# Interface edits in an antibody Fv directed at a Pseudomonas HTH lysR-type domain-containing protein

Target sequence: MKTESIKAVSEEEIRLDTNIFSEIDLNLMVTFLVIYEELNVSRTADKLGVTQPAVSNALVRLRAHFNDVLFERTRGGVKPTPRAEVLCNELKPAMNSIQLVLNRDRFIAHQRSEEAT

Starting Fv: VH: DVQLQESGPSLVKPSQTLSLTCSVTGDSIRFGLWSWIRKFPGNRLEYMGYVIYDEEKGYNPSLKSRISITRDTSKNQYYLDLNSVTTEDTATYYCANLLRGYWGQGTLVTVSA VL: DIVLTQSPATLSVTPGNSVSLSCRASQSVSNELHWYQQKSHESPRLLIKAASFRMSGIPSRFSGSGSGTDFTLSINSVETEDFGMYFCQQDYEFPYTFGGGTKLEIK

Folding the sequences together gives this model.
């Protein structure tokens, strides 16, 4: 009796479409944002601790999901498309919120440190 | 429900081009990564390649310039062309979207004189 | 190309016993390792995505673990419907590759 009650309440409050999340690895959003920051596949690979071919493959999967090239080659790296600029502005706040949840103890410690200074 | 269905010849002669069609229902091929995979006698699987746009494609280097994958979004179909086939290309060919776990039923293509 | 080596090639088991299937990658694939089941005359079926995420509709007796280069598919209390071929597949780097497979058969 107790277990059934808890289960029902939990699912309604989340309101997630799990089908969307099953279609793409959310870690690709981190990869997208790092590519956007670095504008360079090699530096992105270094920052993420992965190979350059892995970053290129991640970009293929991002392109497939969003149906856009996202980053165009330039002489010294890449530049974002207008779609990638919009996507970055939409994803940053969401990923920052997730990051704060994942780092709760560090976030609390940082807040206390800033208040002391 | 999403369904993928391969169609094309079951017998192709050496040196000819193997051409297959994947018809997709229940989802749009405009989004996602749509692939061709083949399974050789002896259960070895090989990822052949994918198409995203008419201009954005990735092909397994083992197939070099013999492979072409294209799509027609108005028909919700994508295609495999494999040139200059040999008996080593005898396999069951699948169309698939690996990330979503969608596979066609597969079509056996035999390359024989 | 990233080589995926599966062992054993054949695994004979009495229904009700538990088994583990191994997949080893020639370089790290992070968690981008997926497990498929293929029964005779059927298409492959995705069991486990990203090393450990069981797909909807897959029985809970299947589980995946590992990261980097060493991955394991575990089947607790094997049932007769579980016999067939099992493949690992990586999509960390292109070209994507499959392991050579493990055949699970009745002892």
């Amino acid at each position: 009796m107790k277990t059934e009650s808890i289960k029902a309440v939990s699912e309604e409050e989340i309101r997630l479409d799990t089908n969307i999340f099953s279609e793409i690895d959310l870690n690709l959003m981190v990869t997208f944002l790092v590519i956007y920051e670095e504008l360079n596949v090699s530096r992105t690979a270094d920052k993420l601790g992965v190979t350059q071919p892995a970053v290129s493959n991640a970009l293929v999967r991002l392109r497939a999901h969003f149906n856009d090239v996202l980053f165009e080659r330039t002489r010294g790296g890449v530049k974002p498309t207008p779609r990638a600029e919009v996507l970055c502005n939409e994803l940053k706040p969401a990923m920052n919120s997730i990051q704060l949840v994942l780092n709760r103890d560090r976030f609390i410690a940082h807040q206390r440190s800033e208040e002391a200074t | 429900d999403v369904q993928l269905q391969e169609s094309g010849p079951s017998l192709v002669k050496p040196s000819q081009t193997l051409s297959l069609t994947c018809s997709v229902t229940g989802d749009s091929i405009r989004f996602g990564l749509w692939s061709w995979i083949r399974k050789f006698p002896g259960n070895r699987l090989e990822y052949m390649g994918y198409v995203i746009y008419d201009e954005e494609k990735g092909y397994n280097p083992s197939l070099k310039s013999r492979i072409s994958i294209t799509r027609d979004t108005s028909k919700n179909q994508y295609y495999l062309d494999l040139n200059s086939v040999t008996t080593e290309d005898t396999a069951t060919y699948y169309c698939a979207n690996l990330l979503r776990g969608y596979w066609g039923q597969g079509t056996l293509v035999t390359v024989s004189a | 190309d990233i080589v995926l080596t599966q062992s054993p090639a054949t695994l004979s088991v009495t229904p009700g016993n538990s088994v583990s299937l191994s997949c080893r990658a020639s370089q790290s694939v992070s968690n981008e390792l997926h497990w498929y089941q293929q029964k005779s005359h059927e298409s492959p079926r995705l069991l486990i995505k990203a090393a450990s995420f069981r797909m909807s509709g897959i029985p809970s007796r299947f589980s995946g673990s590992g990261s980097g280069t060493d991955f394991t598919l575990s089947i607790n209390s094997v049932e007769t419907e579980d016999f067939g071929m099992y493949f690992c597949q990586q999509d960390y780097e292109f070209p994507y590759t499959f392991g050579g497979g493990t055949k699970l058969e009745i002892k």

The site on this LysR-type protein comprised helical residues Ser22, Glu23, Asn27, Pro53, Ala54, Asn57, Val60, Arg61 and Arg63 to His65, with loop residues Asp25, Val50, Thr51 and Asn67 to Val69. Antibody residues are marked HC (heavy chain) or LC (light chain), and unmarked residues belong to the target. Numbering is sequential along each chain.

Nothing was assayed; all structures and effects on binding were computed. A script chose the edits, and each step was compared with the parent sequence, the best design up to that point.

## Step 1: HC L33M and Y53V

HC Leu33 in CDR-H1 grazed Val60 and Ala64, while HC Tyr53 in CDR-H2 lay against Asn67 and Asp68 and hydrogen-bonded to their backbone. The predicted effect of the pair was enhanced binding, and both edits were carried forward. HC Met33 remained peripheral. HC Val53 gave up the hydrogen bonding but packed against Arg63 as well as Asn67 and Asp68, so a compact side chain may have fitted this helix end better.

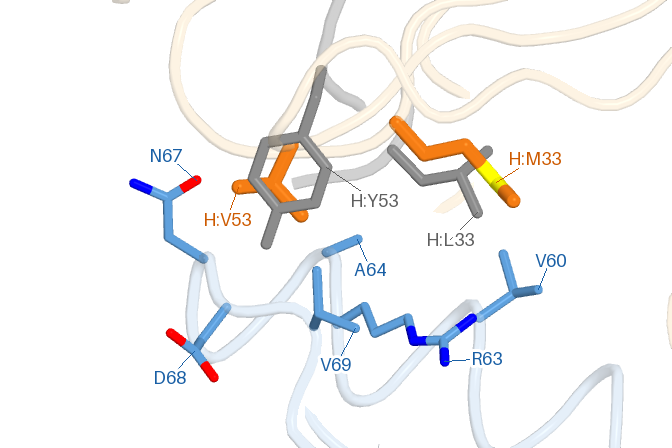
HC Y53V and L33M near Val60, Arg63, Ala64, Asn67 and Asp68, with old side chains gray, new ones orange and target residues blue. Each close-up shows one of several predicted models, with close polar atoms joined by dashes; a bond that most other predictions lack is treated as absent in the text.

## Step 2: LC D91N, Y92T and E93W

In CDR-L3, LC Asp91 formed a salt bridge with Arg61, LC Tyr92 rested on Ala54, and both hydrogen-bonded to Asn57 through their backbones. LC Glu93 hydrogen-bonded to Thr51 and packed against Pro53 and Ala54. The edits were expected to weaken the complex greatly and were discarded. No reliable pose emerged; removing two carboxylates while redistributing bulk may have disrupted the loop's polar contacts.

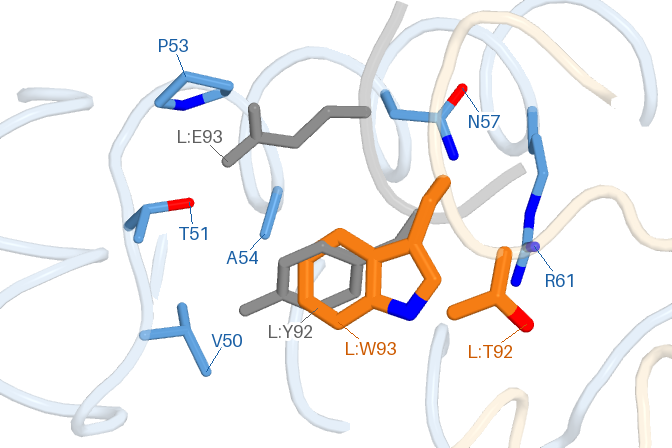
LC E93W and Y92T near Thr51, Pro53, Ala54 and Asn57.

## Step 3: HC G32R and E56G, LC E93D

HC Gly32 shared a main-chain hydrogen bond with Ala64, HC Glu56 packed and paired its charge with Arg63, and LC Glu93 contacted Thr51, Pro53 and Ala54. This variant showed a large loss in predicted affinity and was dropped. Its placement was uncertain. Crowding at the glycine, loss of the salt bridge and aspartate's shorter reach were all plausible causes.

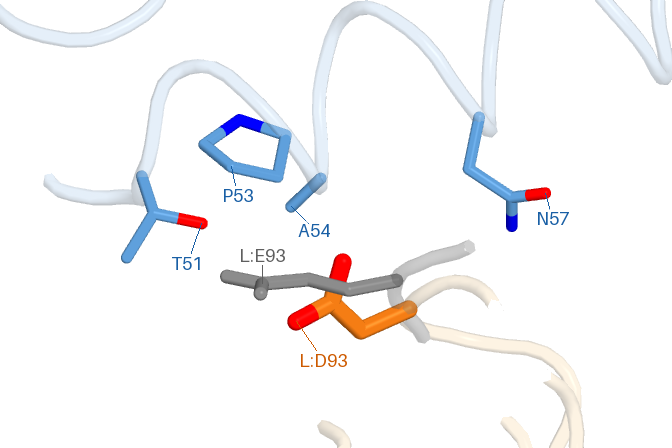
LC E93D near Thr51, Pro53, Ala54 and Asn57.

## Step 4: HC Y50N, LC E32R

HC Tyr50 covered Val60, and LC Glu32 in CDR-L1 formed a salt bridge with Arg61 while lying near the like-charged Asp25. When the edits entered the parent sequence, modelled binding was greatly weakened, and neither was kept. No dependable pose resulted. Arginine might have complemented Asp25 but would repel Arg61, and asparagine offered Val60 little nonpolar surface.

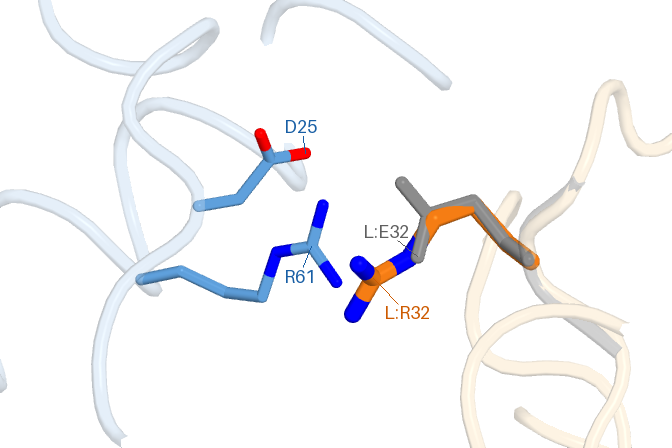
LC E32R near Asp25 and Arg61, with the variant overlaid on the parent pose.

## Step 5: HC R100Y, LC Y96E

HC Arg100 in CDR-H3 formed a salt bridge with Glu23, and LC Tyr96 both packed against and hydrogen-bonded to Asn57. The prediction was weaker binding, so the parent stood. HC Tyr100 lay against Glu23 and HC Leu99 gained packing on Arg61, but LC Glu96 scarcely reached Asn57, and the LC Tyr92 backbone bond to it disappeared. The looser hold on Asn57 probably contributed.

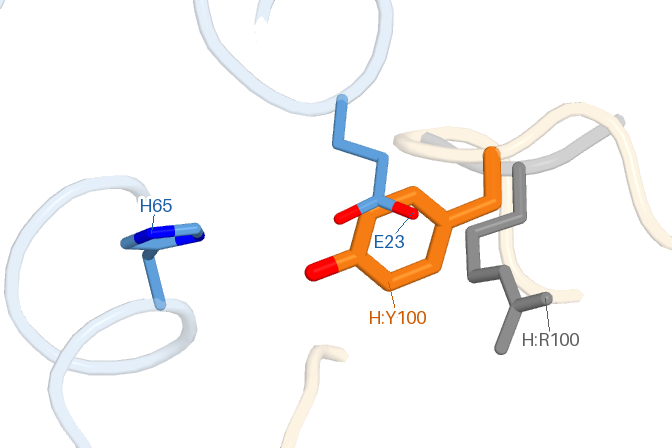
HC R100Y near Glu23 and His65.

## Step 6: LC E32Y, D91W and Y92W

LC Glu32 and LC Asp91 both paired with Arg61; LC Tyr92 lay on Ala54 and, like LC Asp91, bonded to Asn57 through its backbone. The predicted effect was sharply reduced binding, and the set was rejected. The complex could not be placed confidently. Aromatic rings had replaced Arg61's acidic partners, probably adding strain where charge pairing was needed.

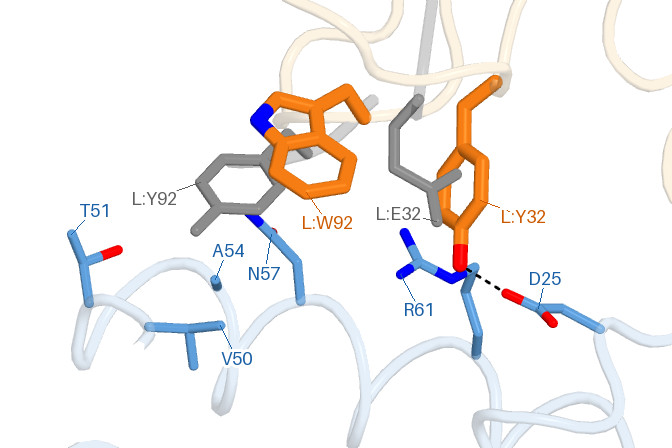
LC Y92W and E32Y near Asp25, Val50, Ala54, Asn57 and Arg61.

## Step 7: HC G32Y and V53I

HC Gly32 bonded to the Ala64 backbone, and HC Val53 nestled against Arg63, Asn67 and Asp68. The pair was expected to weaken the complex greatly and was not retained. HC Tyr32 preserved the backbone bond and added a hydrogen bond to Glu23, while HC Ile53 packed against Val69 instead of the former partners. Added bulk may have displaced CDR-H2, although the contacts did not fully explain so large a loss.

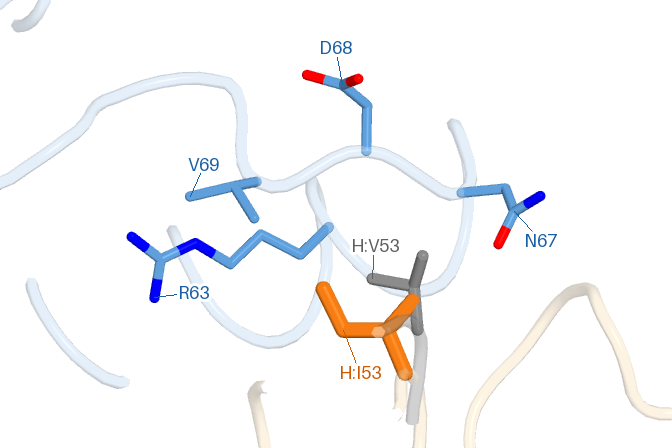
HC V53I near Arg63, Asn67, Asp68 and Val69.

## Step 8: HC L99K, LC D91E and Y92N

HC Leu99 brushed Arg61, LC Asp91 engaged Arg61 and Asn57, and LC Tyr92 contacted Ala54 and Asn57. The variant showed a large loss in computed affinity and was set aside. No trustworthy pose was obtained. Lysine may have repelled Arg61, glutamate kept the charge but altered its reach, and asparagine lacked the ring that had covered Ala54.

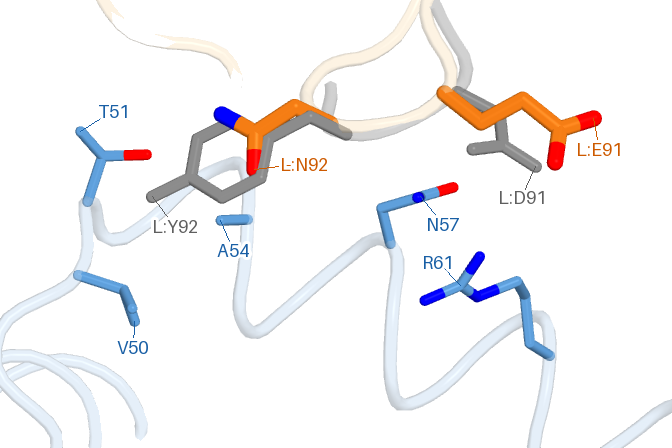
LC Y92N and D91E near Ala54, Asn57 and Arg61, with the variant overlaid on the parent pose.

## Step 9: HC E56Q, LC F94D and Y96T

HC Glu56 lay against Arg63 in a salt bridge, LC Phe94 skimmed Asn57, and LC Tyr96 packed and hydrogen-bonded there. With these edits, modelled binding was much weaker, and the parent was kept. The binding mode was unresolved. Neutralizing Arg63's partner and removing the rings beside Asn57 could have loosened both chains at once.

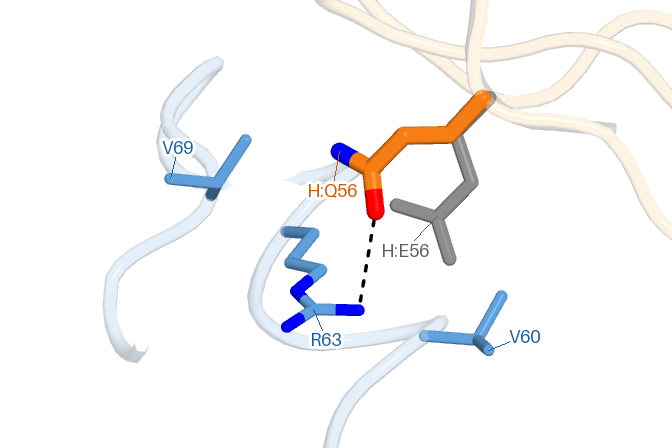
HC E56Q near Val60, Arg63 and Val69.

## Step 10: HC I52P, LC Y96S

HC Ile52 packed against Arg63 and Ala64, and LC Tyr96 held Asn57. The prediction was far weaker binding, and both edits were discarded. The model gave no firm pose. Proline may have distorted CDR-H2, while serine was probably too short to replace tyrosine at Asn57.

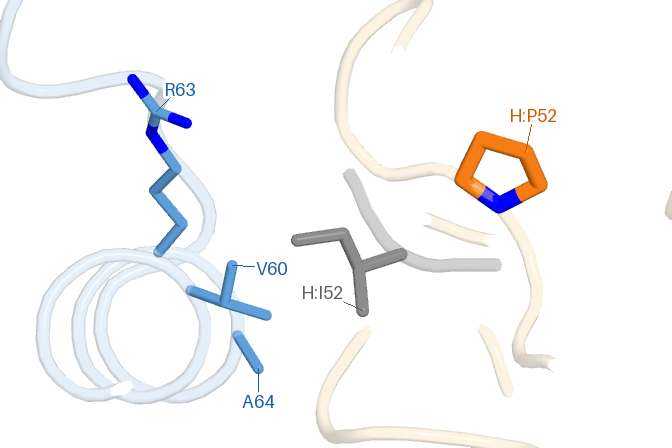
HC I52P near Val60, Arg63 and Ala64, with the variant overlaid on the parent pose.

## Step 11: HC D54N and L99M

HC Asp54 packed against Val69, whereas HC Leu99 made only glancing contact with Arg61. The predicted effect was enhanced binding, and the variant became the parent sequence. HC Asn54 stayed on Val69, HC Met99 packed against Arg61, and HC Arg100 gained packing on Glu23. Flexible methionine may have followed the arginine's aliphatic stem more closely, and a neutral amide may have suited the nonpolar valine; their contributions were not separated.

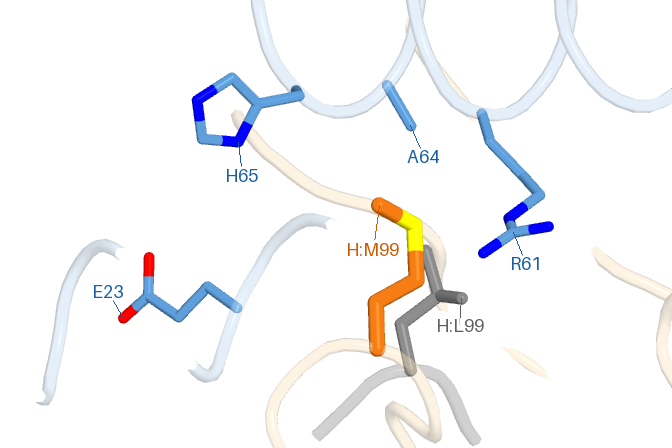
HC L99M near Glu23, Arg61, Ala64 and His65.

## Step 12: HC R30N and E56D, LC Y96D

HC Arg30 grazed Asn67, HC Glu56 paired with Arg63, and LC Tyr96 packed and bonded against Asn57. The edits were expected to weaken the complex and were dropped. HC Asn30 remained marginal, HC Asp56 had no stable contact, and LC Asp96 hardly met Asn57. LC Tyr92 again lost its bond to Asn57, though LC Lys49 gained one to the Glu23 backbone. Both aspartates appeared too short for the original contacts.

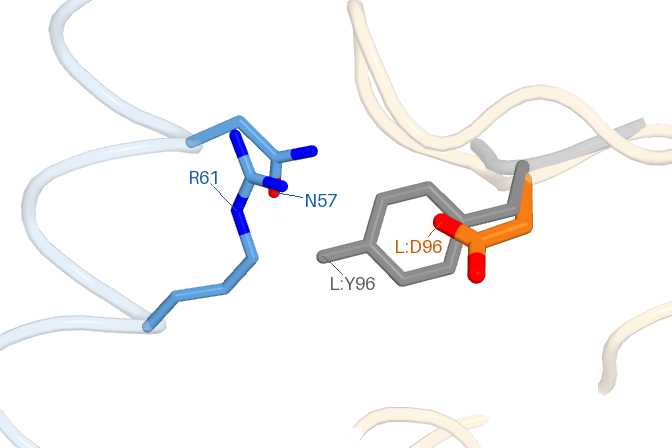
LC Y96D near Asn57 and Arg61.

## Step 13: HC I52Y, LC F94H

HC Ile52 now packed against Val60, Arg63 and Ala64, while LC Phe94 lay at the fringe of Asn57. The variant showed a large loss in predicted affinity and was rejected. No convincing pose was found. Tyrosine may have been too large to sit against the helix, although an effect of histidine on CDR-L3 could not be excluded.

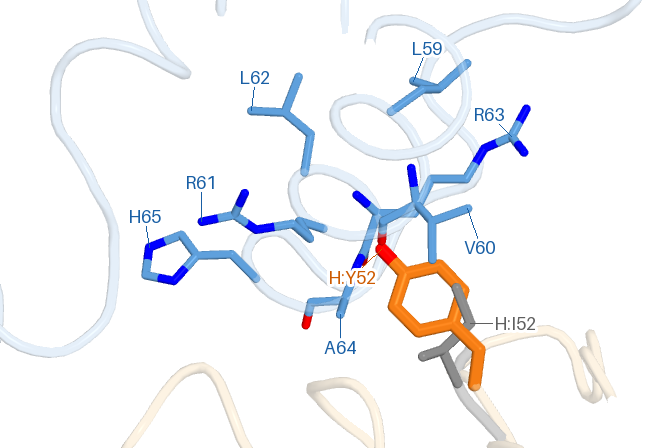
HC I52Y near Val60, Arg63 and Ala64, with the variant overlaid on the parent pose.

## Step 14: HC Y50R and M99A

HC Tyr50 rested on Val60 and HC Met99 on Arg61. When both were replaced, modelled binding was greatly weakened, so the parent remained. The pose was indeterminate. Arginine would bring positive charge to a nonpolar spot on an already basic helix, and alanine probably left a gap beside Arg61.

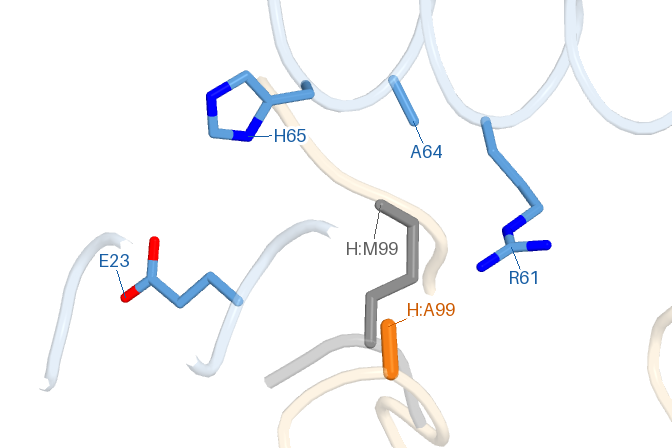
HC M99A near Glu23, Arg61, Ala64 and His65, with the variant overlaid on the parent pose.

## Step 15: HC Y50W and I52V

HC Tyr50 and HC Ile52 shared Val60, with the isoleucine also reaching Arg63 and Ala64. The prediction was far weaker binding, and neither edit was kept. HC Trp50 still packed against Val60, but HC Val52 only brushed Val60 and Ala64 and lost Arg63. The shorter side chain, the larger neighboring ring or both may have spoiled a close fit.

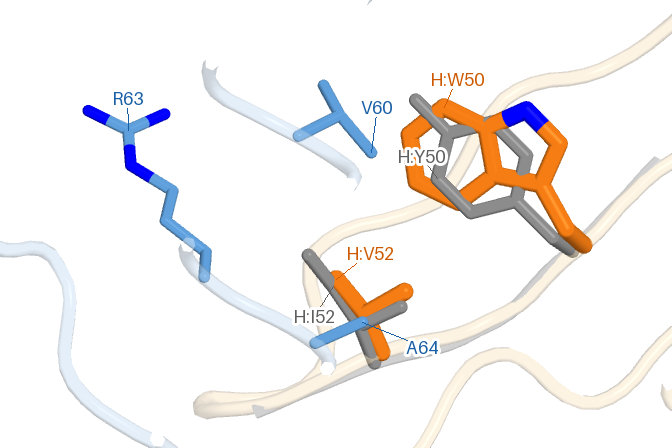
HC I52V and Y50W near Val60, Arg63 and Ala64.

## Step 16: HC F31I and I52R

HC Phe31 lay against Asn67, and HC Ile52 against Val60, Arg63 and Ala64. The predicted effect was sharply reduced binding, and the pair was discarded. No pose could be assigned with confidence. A long cationic side chain on a nonpolar patch beside Arg63 seemed the likelier cause.

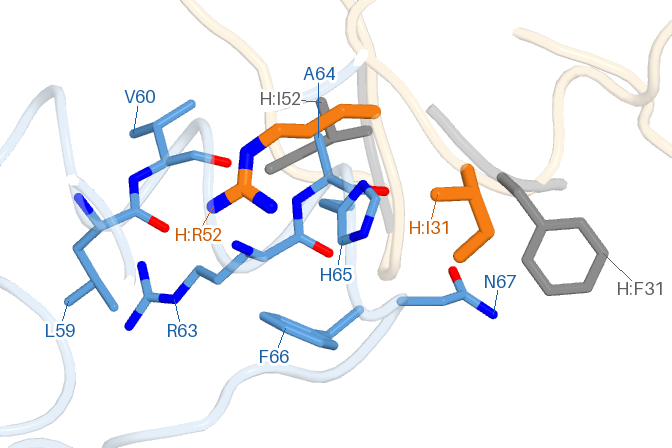
HC I52R and F31I near Val60, Arg63, Ala64 and Asn67, with the variant overlaid on the parent pose.

## Step 17: HC R30N and E56Y

HC Arg30 lightly touched Asn67, and HC Glu56 formed its salt bridge with Arg63. The edits were expected to weaken the complex and were not retained. HC Asn30 stayed peripheral, HC Tyr56 packed against Arg63 and Val69, and HC Ile52 lost its packing on Val60. Ring contact apparently did not replace charge pairing, although HC R30N, shared with step 12, might also have contributed.

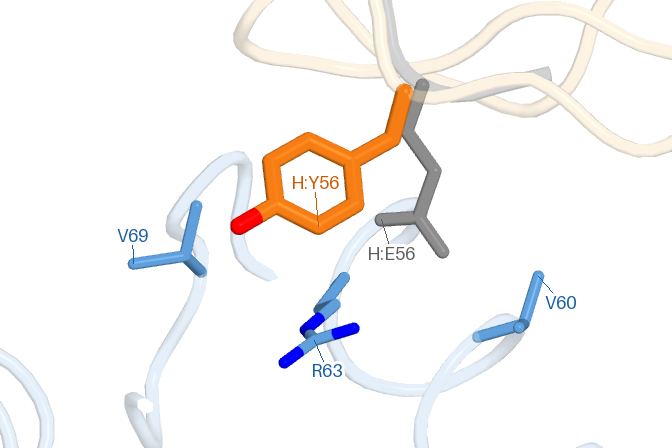
HC E56Y near Val60, Arg63 and Val69.

## Step 18: HC F31I, E55D and R100K

HC Phe31 packed against Asn67, HC Glu55 had no persistent contact, and HC Arg100 lay against Glu23 in a salt bridge. The variant showed a gain in predicted affinity, and all three edits were carried forward. HC Ile31 stayed on Asn67, HC Asp55 remained unengaged, and HC Lys100 packed against Glu23 without the salt bridge. HC Ile52 lost its packing on Val60. These contacts did not explain the gain, but tolerance of HC F31I here pointed to HC I52R as the main liability in step 16.

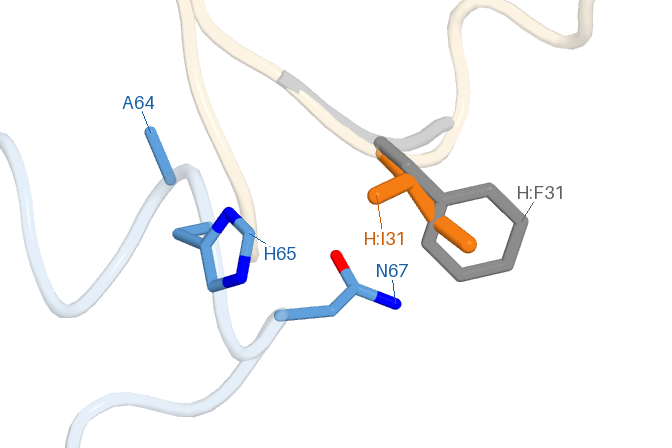
HC F31I near Ala64, His65 and Asn67.

## Final design and target preferences

The best design combined HC F31I, L33M, Y53V, D54N, E55D, L99M and R100K with the original light chain. It was predicted to bind far better than the starting Fv, with a confidently modelled interface.

Final Fv: VH: DVQLQESGPSLVKPSQTLSLTCSVTGDSIRIGMWSWIRKFPGNRLEYMGYVIVNDEKGYNPSLKSRISITRDTSKNQYYLDLNSVTTEDTATYYCANLMKGYWGQGTLVTVSA VL: DIVLTQSPATLSVTPGNSVSLSCRASQSVSNELHWYQQKSHESPRLLIKAASFRMSGIPSRFSGSGSGTDFTLSINSVETEDFGMYFCQQDYEFPYTFGGGTKLEIK

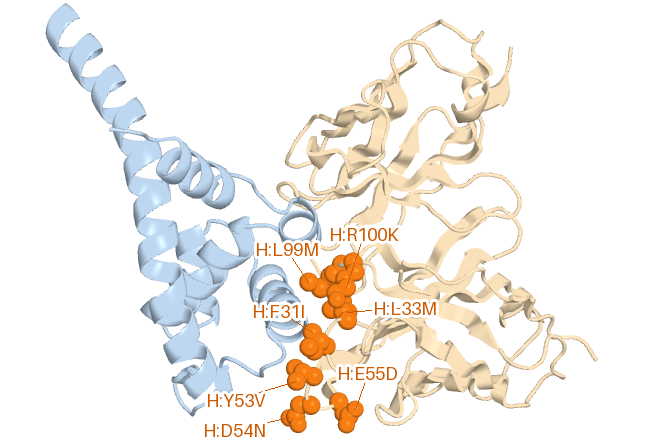
The final complex, with the target pale blue, the Fv pale orange and side chains differing from the start as orange spheres.

The predictions favored close coverage of the helix from Pro53 to Ala64, although grouped edits left individual contributions inferred. Its arginines suited acidic partners: LC Glu32 and LC Asp91 for Arg61, and HC Glu56, with glutamate's full reach, for Arg63. Asn57 was best served by LC Tyr96 and the backbones of LC Asp91 and LC Tyr92, with LC Glu93 bonding to Thr51 nearby.

Around Val60 and Ala64, the models favored HC Tyr50, a medium-sized branched HC Ile52 and a small HC Gly32. Compact HC Val53 suited the Asn67 loop, and flexible, uncharged HC Met99 suited Arg61. The salt bridge to Glu23 appeared dispensable.

The predictions argued against placing positive charge near Arg61 or Arg63, removing their acidic partners, shortening LC Tyr96, enlarging HC Gly32, reshaping the HC Tyr50 and HC Ile52 pair, or rebuilding CDR-L3 at several positions at once.